# A minibinder against an SRPBCC family protein

The surface that the binder covered on its target, a bacterial SRPBCC family protein, combined a helical stretch rich in tryptophan, aliphatic and lysine side chains with a neighbouring strand and loops. Arginines lay alongside its hydrophobic residues. The 93-residue minibinder met this surface with its first and third helices. All structures and outcomes described here were computed, with effects on binding inferred from models of the complex and not from measurement.

Target sequence: MQHLIHWPRRFHPDVAPIHIKNELHTSATPDQVWVSLIKARHWPRWYPNAKRVMTGDADLNADSIFHWTTFGVRLKSVVAEFIPNERIAWSAKGLGVDVYHAWLIEKTPNGCKITTEETQYGWACKLSHKIWPNRMYKQHQVWLENLSQKASEVTTN

Starting binder sequence: NSDYRDLFERAVAEFEQMLRSWERGGSGNSRAQIRADLAQVRRMLRELRNALREIDDDDDADDDDLAFLRELIEQLIFALEAFEAYLERELRR

Modelled complex:
């Protein structure tokens, strides 16, 4: 249970029409992954599907509202859960897009396991899923793989 | 600004109705229906593209509300272009 995403009721995978789940084991530590993930304004440097990320010159935190473009849709994202080195989740809205995206970082003996899950509502999400049923899954895996690589470059004390 | 916003909102509503009809499966089962949907999508694209040109010619092009509306129109065009391509593929099957 503590290894599961804390879904708002409406966005639970049993209810929402679309659910995407990805995971990756990495040798990067939880803190290396965390610091890389919350630097959202740096996502465009290493994740091709993130563009024009506006966080107000700050790393993501529990009160963050941030704007960014992904897959051609401008999103307003609102952080809903923020537990350093463990969990971050946000709701996001855009044209035809109404989603909840959650990350879980679980320490393992050799690094950590990163889980990212998203549930989606909206006509744009439904259209995209119909036309390209595997694209979101594949691109979220790219996000995880590139996050892992970036995290491994972080210098720790 | 209100004229472009009204056009945009009507286009979204029209597209949503078309997608709901398509989701039911019955609307997408004939070549005649696919051609009708394609014609509708192309008309919507012409109207939205014309609106973008008019916005780009506006002296207030850097107004925040108009810039935001312009971005929304671009996103709707992108979605309509994706659906147009999908319908064209369905016609070839």
């Amino acid at each position: 249970m503590q290894h599961l995403i804390h879904w708002p009721r409406r966005f639970h995978p049993d209810v929402a029409p679309i659910h995407i789940k990805n995971e990756l084991h990495t040798s990067a530590t939880p803190d290396q992954v965390w610091v890389s993930l919350i630097k959202a304004r740096h996502w465009p440097r290493w994740y091709p599907n993130a563009k024009r990320v506006m966080t107000g010159d700050a790393d993501l935190n529990a009160d963050s509202i941030f704007h960014w473009t992904t897959f051609g849709v401008r999103l307003k994202s609102v952080v809903a859960e923020f537990i350093p080195n463990e969990r971050i989740a946000w709701s996001a809205k855009g044209l035809g897009v109404d989603v909840y995206h959650a990350w879980l970082i679980e320490k393992t003996p050799n690094g950590c396991k990163i889980t990212t899950e998203e549930t989606q509502y909206g006509w744009a999400c439904k259209l995209s899923h119909k036309i390209w049923p595997n694209r979101m899954y594949k691109q979220h895996q790219v996000w995880l793989e590139n996050l892992s690589q970036k995290a491994s470059e972080v210098t720790t004390n | 600004n209100s004229d472009y916003r009204d056009l945009f909102e009507r286009a979204v509503a029209e597209f949503e109705q078309m997608l709901r009809s398509w989701e039911r499966g019955g609307s997408g089962n004939s070549r005649a229906q696919i051609r009708a949907d394609l014609a509708q999508v192309r008309r919507m694209l012409r109207e939205l593209r014309n609106a973008l040109r008019e916005i780009d010619d506006d002296d207030d092009a850097d107004d925040d509300d108009l810039a935001f509306l312009r971005e929304l129109i671009e996103q709707l065009i992108f979605a309509l272009e994706a659906f147009e391509a999908y319908l064209e593929r369905e016609l070839r099957r």

In the starting model, binder helix 1 placed F15, E16 and L19 against target W123, while F15 and W22 reached target L127 and F8 met target L95. Helix 3 ran from target R52, V73 and R74 to target I131 and W132. In each round, a single mutation was made in the best design so far and judged against it.

## The charged residues K126 and R52 of the target

Round 1 introduced E23V in helix 1, where the binder's glutamate only grazed target K126. The mutation was predicted to be strongly affinity-reducing. The valine rested against K126, but binder W22 lost its contact with target K130. That loss, or the removal of a negative charge near the lysines, may have contributed, although the contacts did not settle the cause.

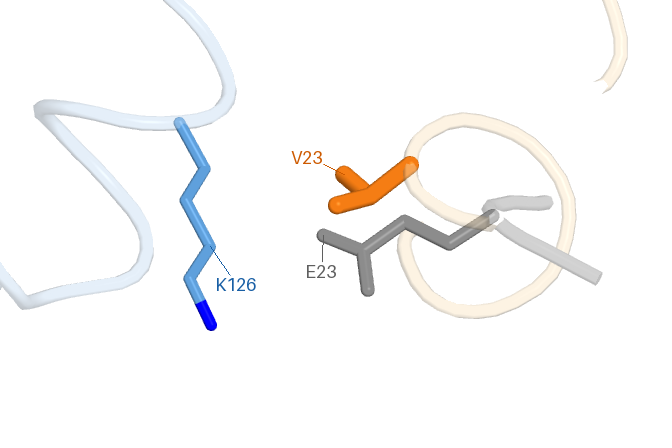
Binder mutation E23V is shown beside target K126, with the old side chain in gray, the new one in orange and target residues in blue. In every panel, a dashed line is a polar contact in that particular model; a bond that most other predictions lack is treated as absent in the text.

Round 2 tested E71R in helix 3, replacing a glutamate that formed a salt bridge with target R52 and lay against target R74. The variant was predicted to be a much weaker binder than the best design so far. The arginine found no lasting partner on the target. Reversing the charge had removed the salt bridge and probably introduced repulsion from the target's arginines.

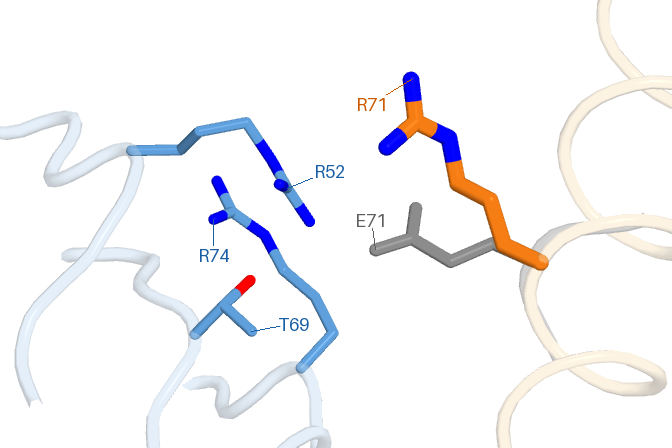
Mutation E71R is shown with target R52, T69 and R74.

## Helix 1 against target W123 and L95

In round 3, E16F replaced a binder glutamate that both hydrogen-bonded to target W123 and lay against it. Predicted affinity sank far below that of the best design so far, and the complex could not be modelled with confidence. Phenylalanine can stack with tryptophan, but it cannot accept a conventional hydrogen bond from the indole, which may have been what this position required.

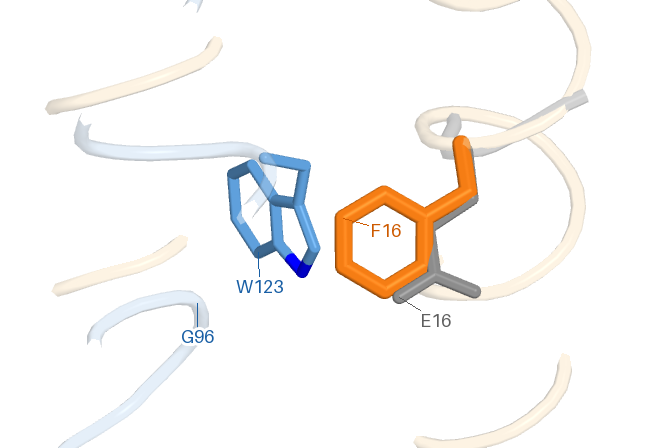
The E16F variant is laid onto the earlier design's pose, with target G96 and W123.

In round 4, the binder was changed by V12Y, at a valine in marginal contact with target L95 and W123. What followed was a large impairment of predicted binding. No reliable placement of the binder emerged. A light contact need not imply spare room, and the tyrosine ring may have been too large for the space.

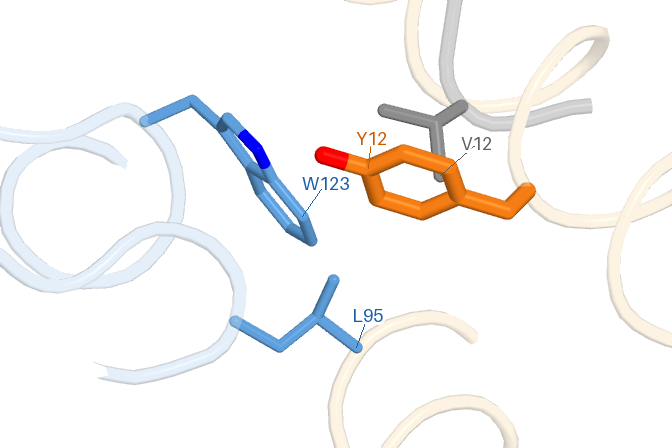
Mutation V12Y is shown with target L95 and W123.

Round 5 examined F8E, at the binder phenylalanine that lay against target L95. With this mutation, the computed verdict was a severe impairment of binding. The glutamate scarcely reached L95, although binder L72 now settled against that residue. A charged side chain is a poor partner for leucine, and the new contact apparently did not compensate for the missing ring.

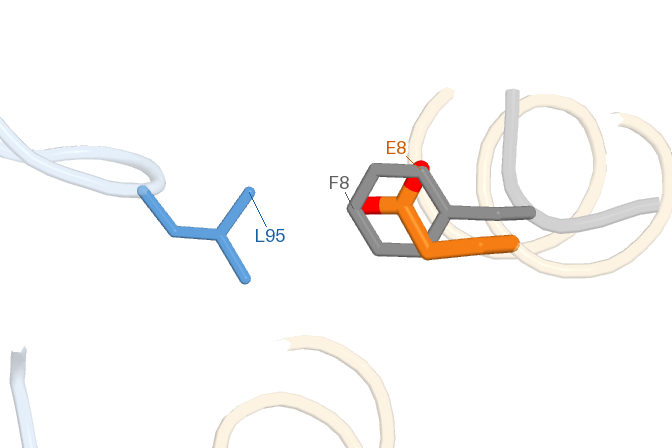
Mutation F8E is shown beside target L95.

Round 6 exchanged the same ring, the binder's partner for target L95, through F8M. This made predicted binding much weaker. Methionine, like glutamate, only brushed L95. Since a hydrophobic replacement also fell short, the broad, rigid shape of phenylalanine probably mattered as well as its nonpolar character.

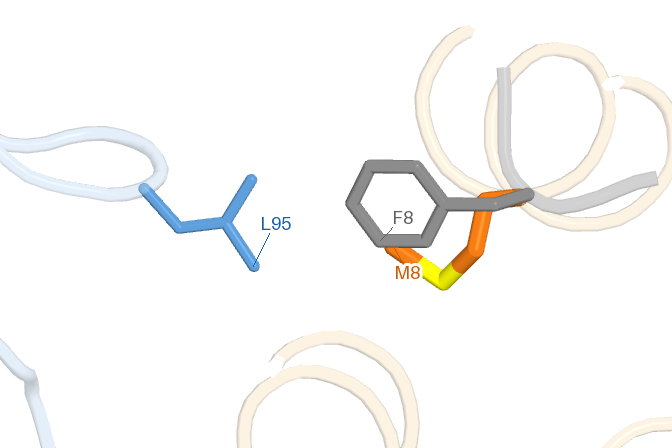
Mutation F8M is shown beside target L95.

## The target's strand and the flanks of its helical stretch

Round 7 introduced Q75I in helix 3. The binder's glutamine lay against target V73 and R74 and hydrogen-bonded to the backbone of R74. The mutation was classed as strongly affinity-reducing in the prediction, and the binder's position became uncertain. Isoleucine has no polar side-chain group, so it would probably have left that part of the target backbone without a partner.

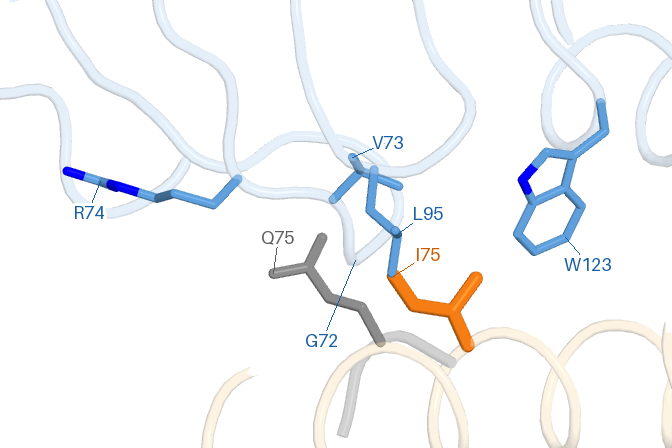
Mutation Q75I is shown with target G72, V73, R74, L95 and W123.

Round 8 returned, with E23A, to the binder glutamate at the fringe of target K126. The variant was modelled as a far weaker binder than the best design so far, and no dependable complex was obtained. Like valine, alanine removed a negative charge next to binder R24 and near the target's lysines. An unfavourable charge balance was therefore plausible, but so faint an original contact explained little.

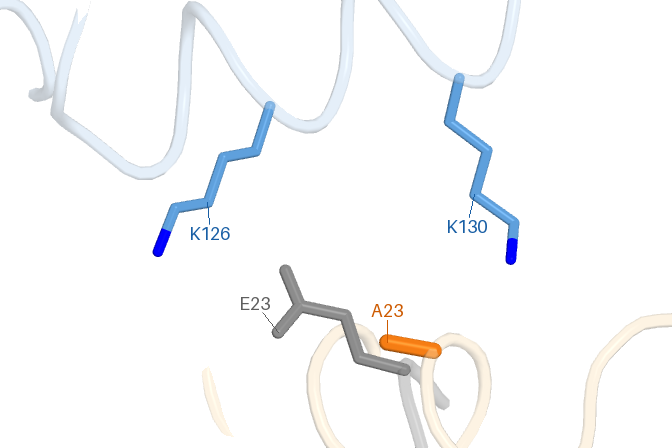
Mutation E23A is shown with target K126 and K130.

In round 9, Q75L again replaced the glutamine that met target V73 and the R74 backbone. Expected affinity fell far below that of the best design so far. The model again lacked a trustworthy binding arrangement. Leucine suits a helix better than isoleucine does, so their shared outcome pointed more to the missing hydrogen bond than to the shape of either side chain.

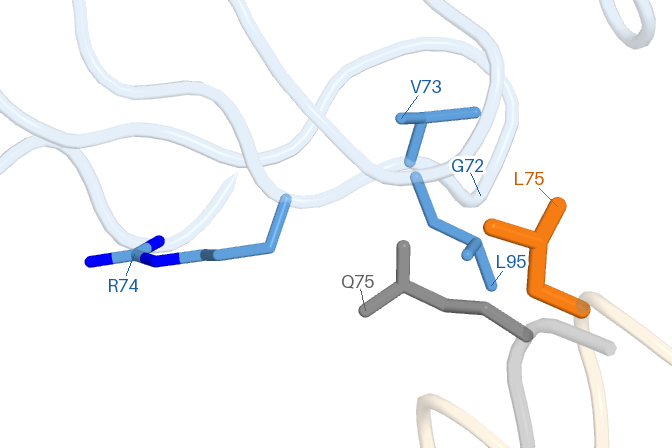
Mutation Q75L is shown with target G72, V73, R74 and L95.

In round 10, the binder was altered by A82F, where the alanine's methyl group sat against target W132. The predicted consequence was a large loss of binding, with no convincing placement on the target. If alanine already filled the gap to the tryptophan, a phenyl ring would have forced the surfaces apart.

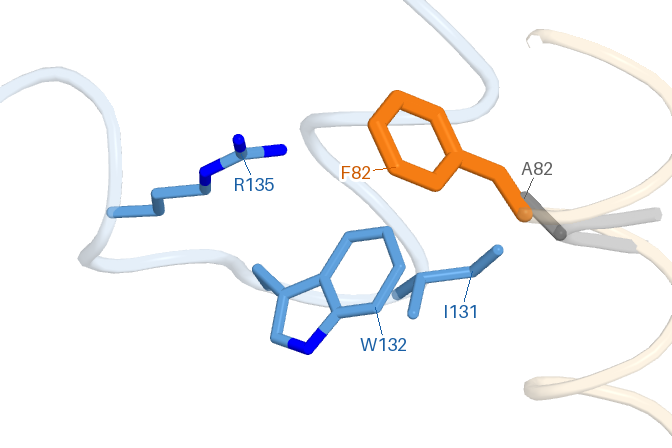
Mutation A82F is shown with target I131, W132 and R135.

Round 11 tested E16N, at the binder's hydrogen-bonding partner for target W123. Once it was introduced, the modelled verdict was a major impairment, and the structure of the complex was left in doubt. Asparagine can accept a hydrogen bond, but it is shorter than glutamate and uncharged. Together with E16F, this suggested that the position needed the reach or charge of glutamate, and that polarity alone was insufficient.

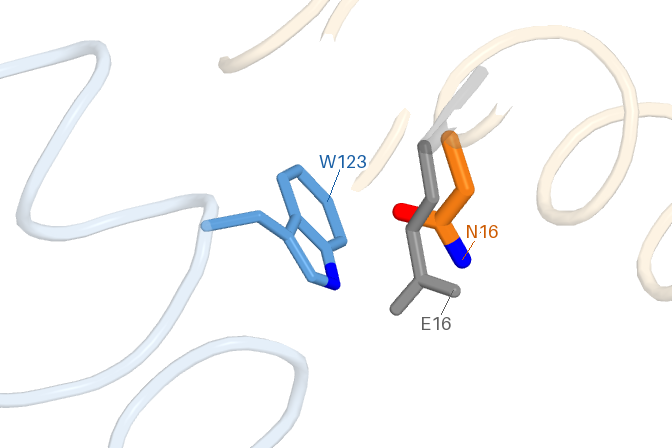
Mutation E16N is shown beside target W123.

Round 12 applied L72I to a helix 3 leucine that made only glancing contact with target L95. The mutation made computed binding much weaker and left the binder without a well-defined position. The contacts did not explain so large an effect. Isoleucine branches closer to the backbone, which may have disturbed the helix or the binder's own packing.

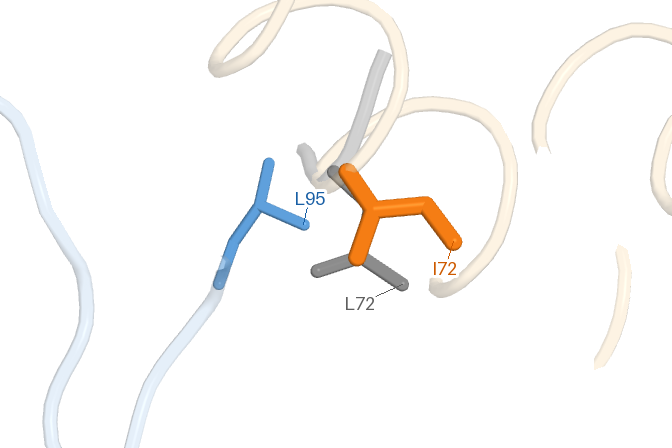
Mutation L72I is shown beside target L95.

## The loop after helix 1 and the adjoining helical faces

Round 13 introduced R24D in the loop following helix 1, where the binder's arginine had no persistent contact with the target. The mutation was predicted to be affinity-enhancing and was carried forward in the new best design so far. The aspartate also lacked a stable partner, but neighbouring binder E23 now formed a salt bridge with target K126. The benefit was probably indirect, since replacing a positive charge with a negative one would suit the approach to the target's lysines.

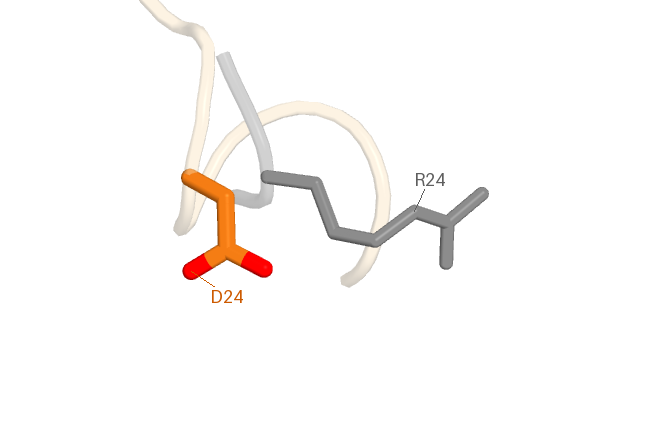
Mutation R24D is shown alone, as no target residue was close enough to be drawn.

Round 14 added V12F to the R24D design, at the valine that lightly touched target L95 and W123. This variant was predicted to bind far more weakly than the best design so far, and its placement was unreliable. Phenylalanine lacks the hydroxyl of tyrosine yet fared similarly, which supported ring bulk as the likely difficulty.

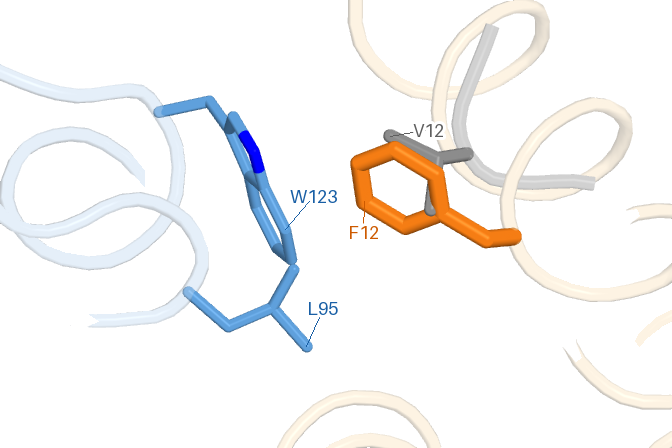
Mutation V12F is shown with target L95 and W123.

In round 15, E23Y replaced the binder glutamate that was now salt-bridged to target K126. Predicted affinity stayed roughly level with that of the best design so far, and the mutation was not retained. The tyrosine lay against target W123 and K126, while binder W22 lost touch with target K130. The added packing may have approximately offset the lost interactions.

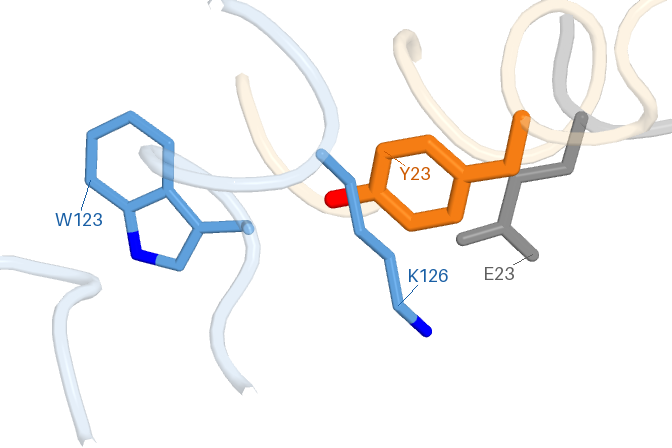
Mutation E23Y is shown with target W123 and K126.

In round 16, the binder was changed by Q75H, at the glutamine that in this design contacted target V73 and still hydrogen-bonded to the R74 backbone. A large impairment of predicted binding followed, and the model gave no credible arrangement of the complex. Histidine can form hydrogen bonds, but its ring probably could not reproduce the reach and geometry of the glutamine amide.

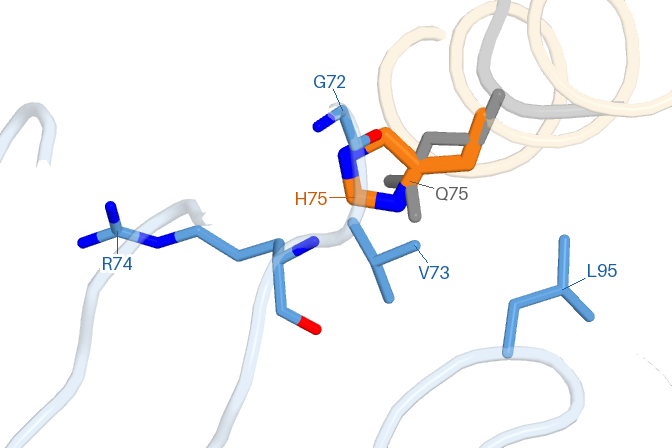
Mutation Q75H is shown with target G72, V73, R74 and L95.

Round 17 tested A82G, removing the binder methyl group that rested on target W132. The computed verdict was a substantial impairment of binding. Glycine no longer met W132 and only skimmed target I131, and binder Q75 lost its contact with target V73. Glycine may have both left a gap and loosened helix 3. With A82F, this suggested a space closely matched to alanine.

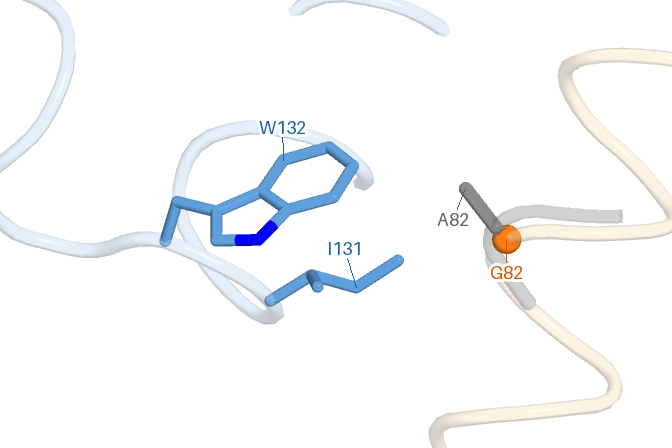
Mutation A82G is shown with target I131 and W132.

Round 18 repeated E23V, this time in the R24D design, where the glutamate was salt-bridged to target K126. The mutation made predicted binding stronger and was kept. As in round 1, the valine lay against K126 and binder W22 lost its contact with target K130, but now binder D24 took over the salt bridge to K126. The lysine thus had a nonpolar partner for its hydrocarbon chain and an acidic partner for its charged tip. Arginine at position 24 could not have supplied the latter, which probably explained the opposite outcomes of the same mutation.

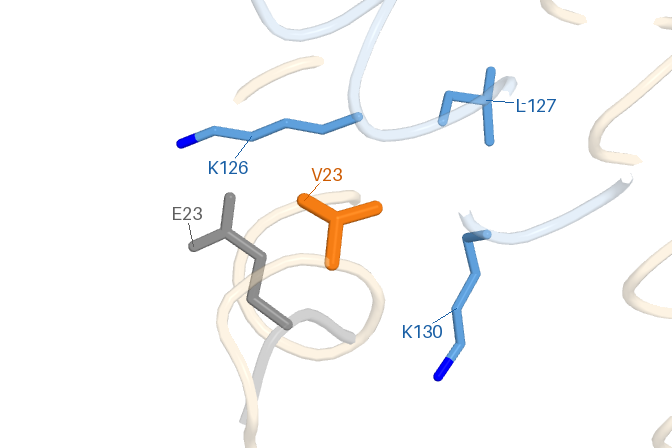
Mutation E23V in the R24D design is shown with target K126, L127 and K130.

## The interface as a whole

The best design overall carried E23V+R24D. It was predicted to bind far better than the starting design, and its interface was modelled with confidence.

Final binder sequence: NSDYRDLFERAVAEFEQMLRSWVDGGSGNSRAQIRADLAQVRRMLRELRNALREIDDDDDADDDDLAFLRELIEQLIFALEAFEAYLERELRR

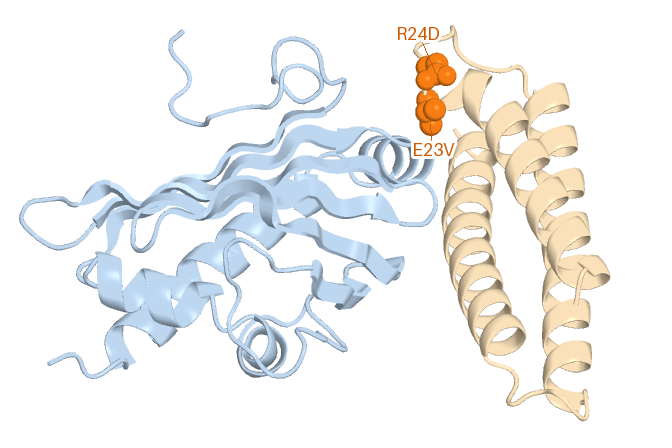
The whole final complex is shown with the target in pale blue, the binder in pale orange and the side chains that differ from the start as orange spheres.

The predictions favoured a close hydrophobic fit to the target's helical stretch. Binder F15, L19 and A79 covered target W123, F15 and F83 met target L127, and Y86 lay against target K130 and I131, while F78 reached target G72 in a loop. These positions were never mutated, so their roles rested on modelled contacts alone. Among the tested positions, the models preferred phenylalanine at binder position 8 against target L95, alanine at 82 against target W132, a compact valine at 12 and leucine at 72.

The favoured polar residues were equally specific: binder E16 for the hydrogen bond to target W123, E71 for the salt bridge with target R52, and Q75 for the backbone of target R74. At target K126, the best predicted arrangement was binder V23 beside D24, with valine helpful only once the aspartate was present. The predictions argued against aromatic bulk at binder positions 12 and 82, glycine at 82, replacing the hydrogen-bonding residues at 16 and 75, and positive charge at 24 or 71, near the target's lysines and arginines.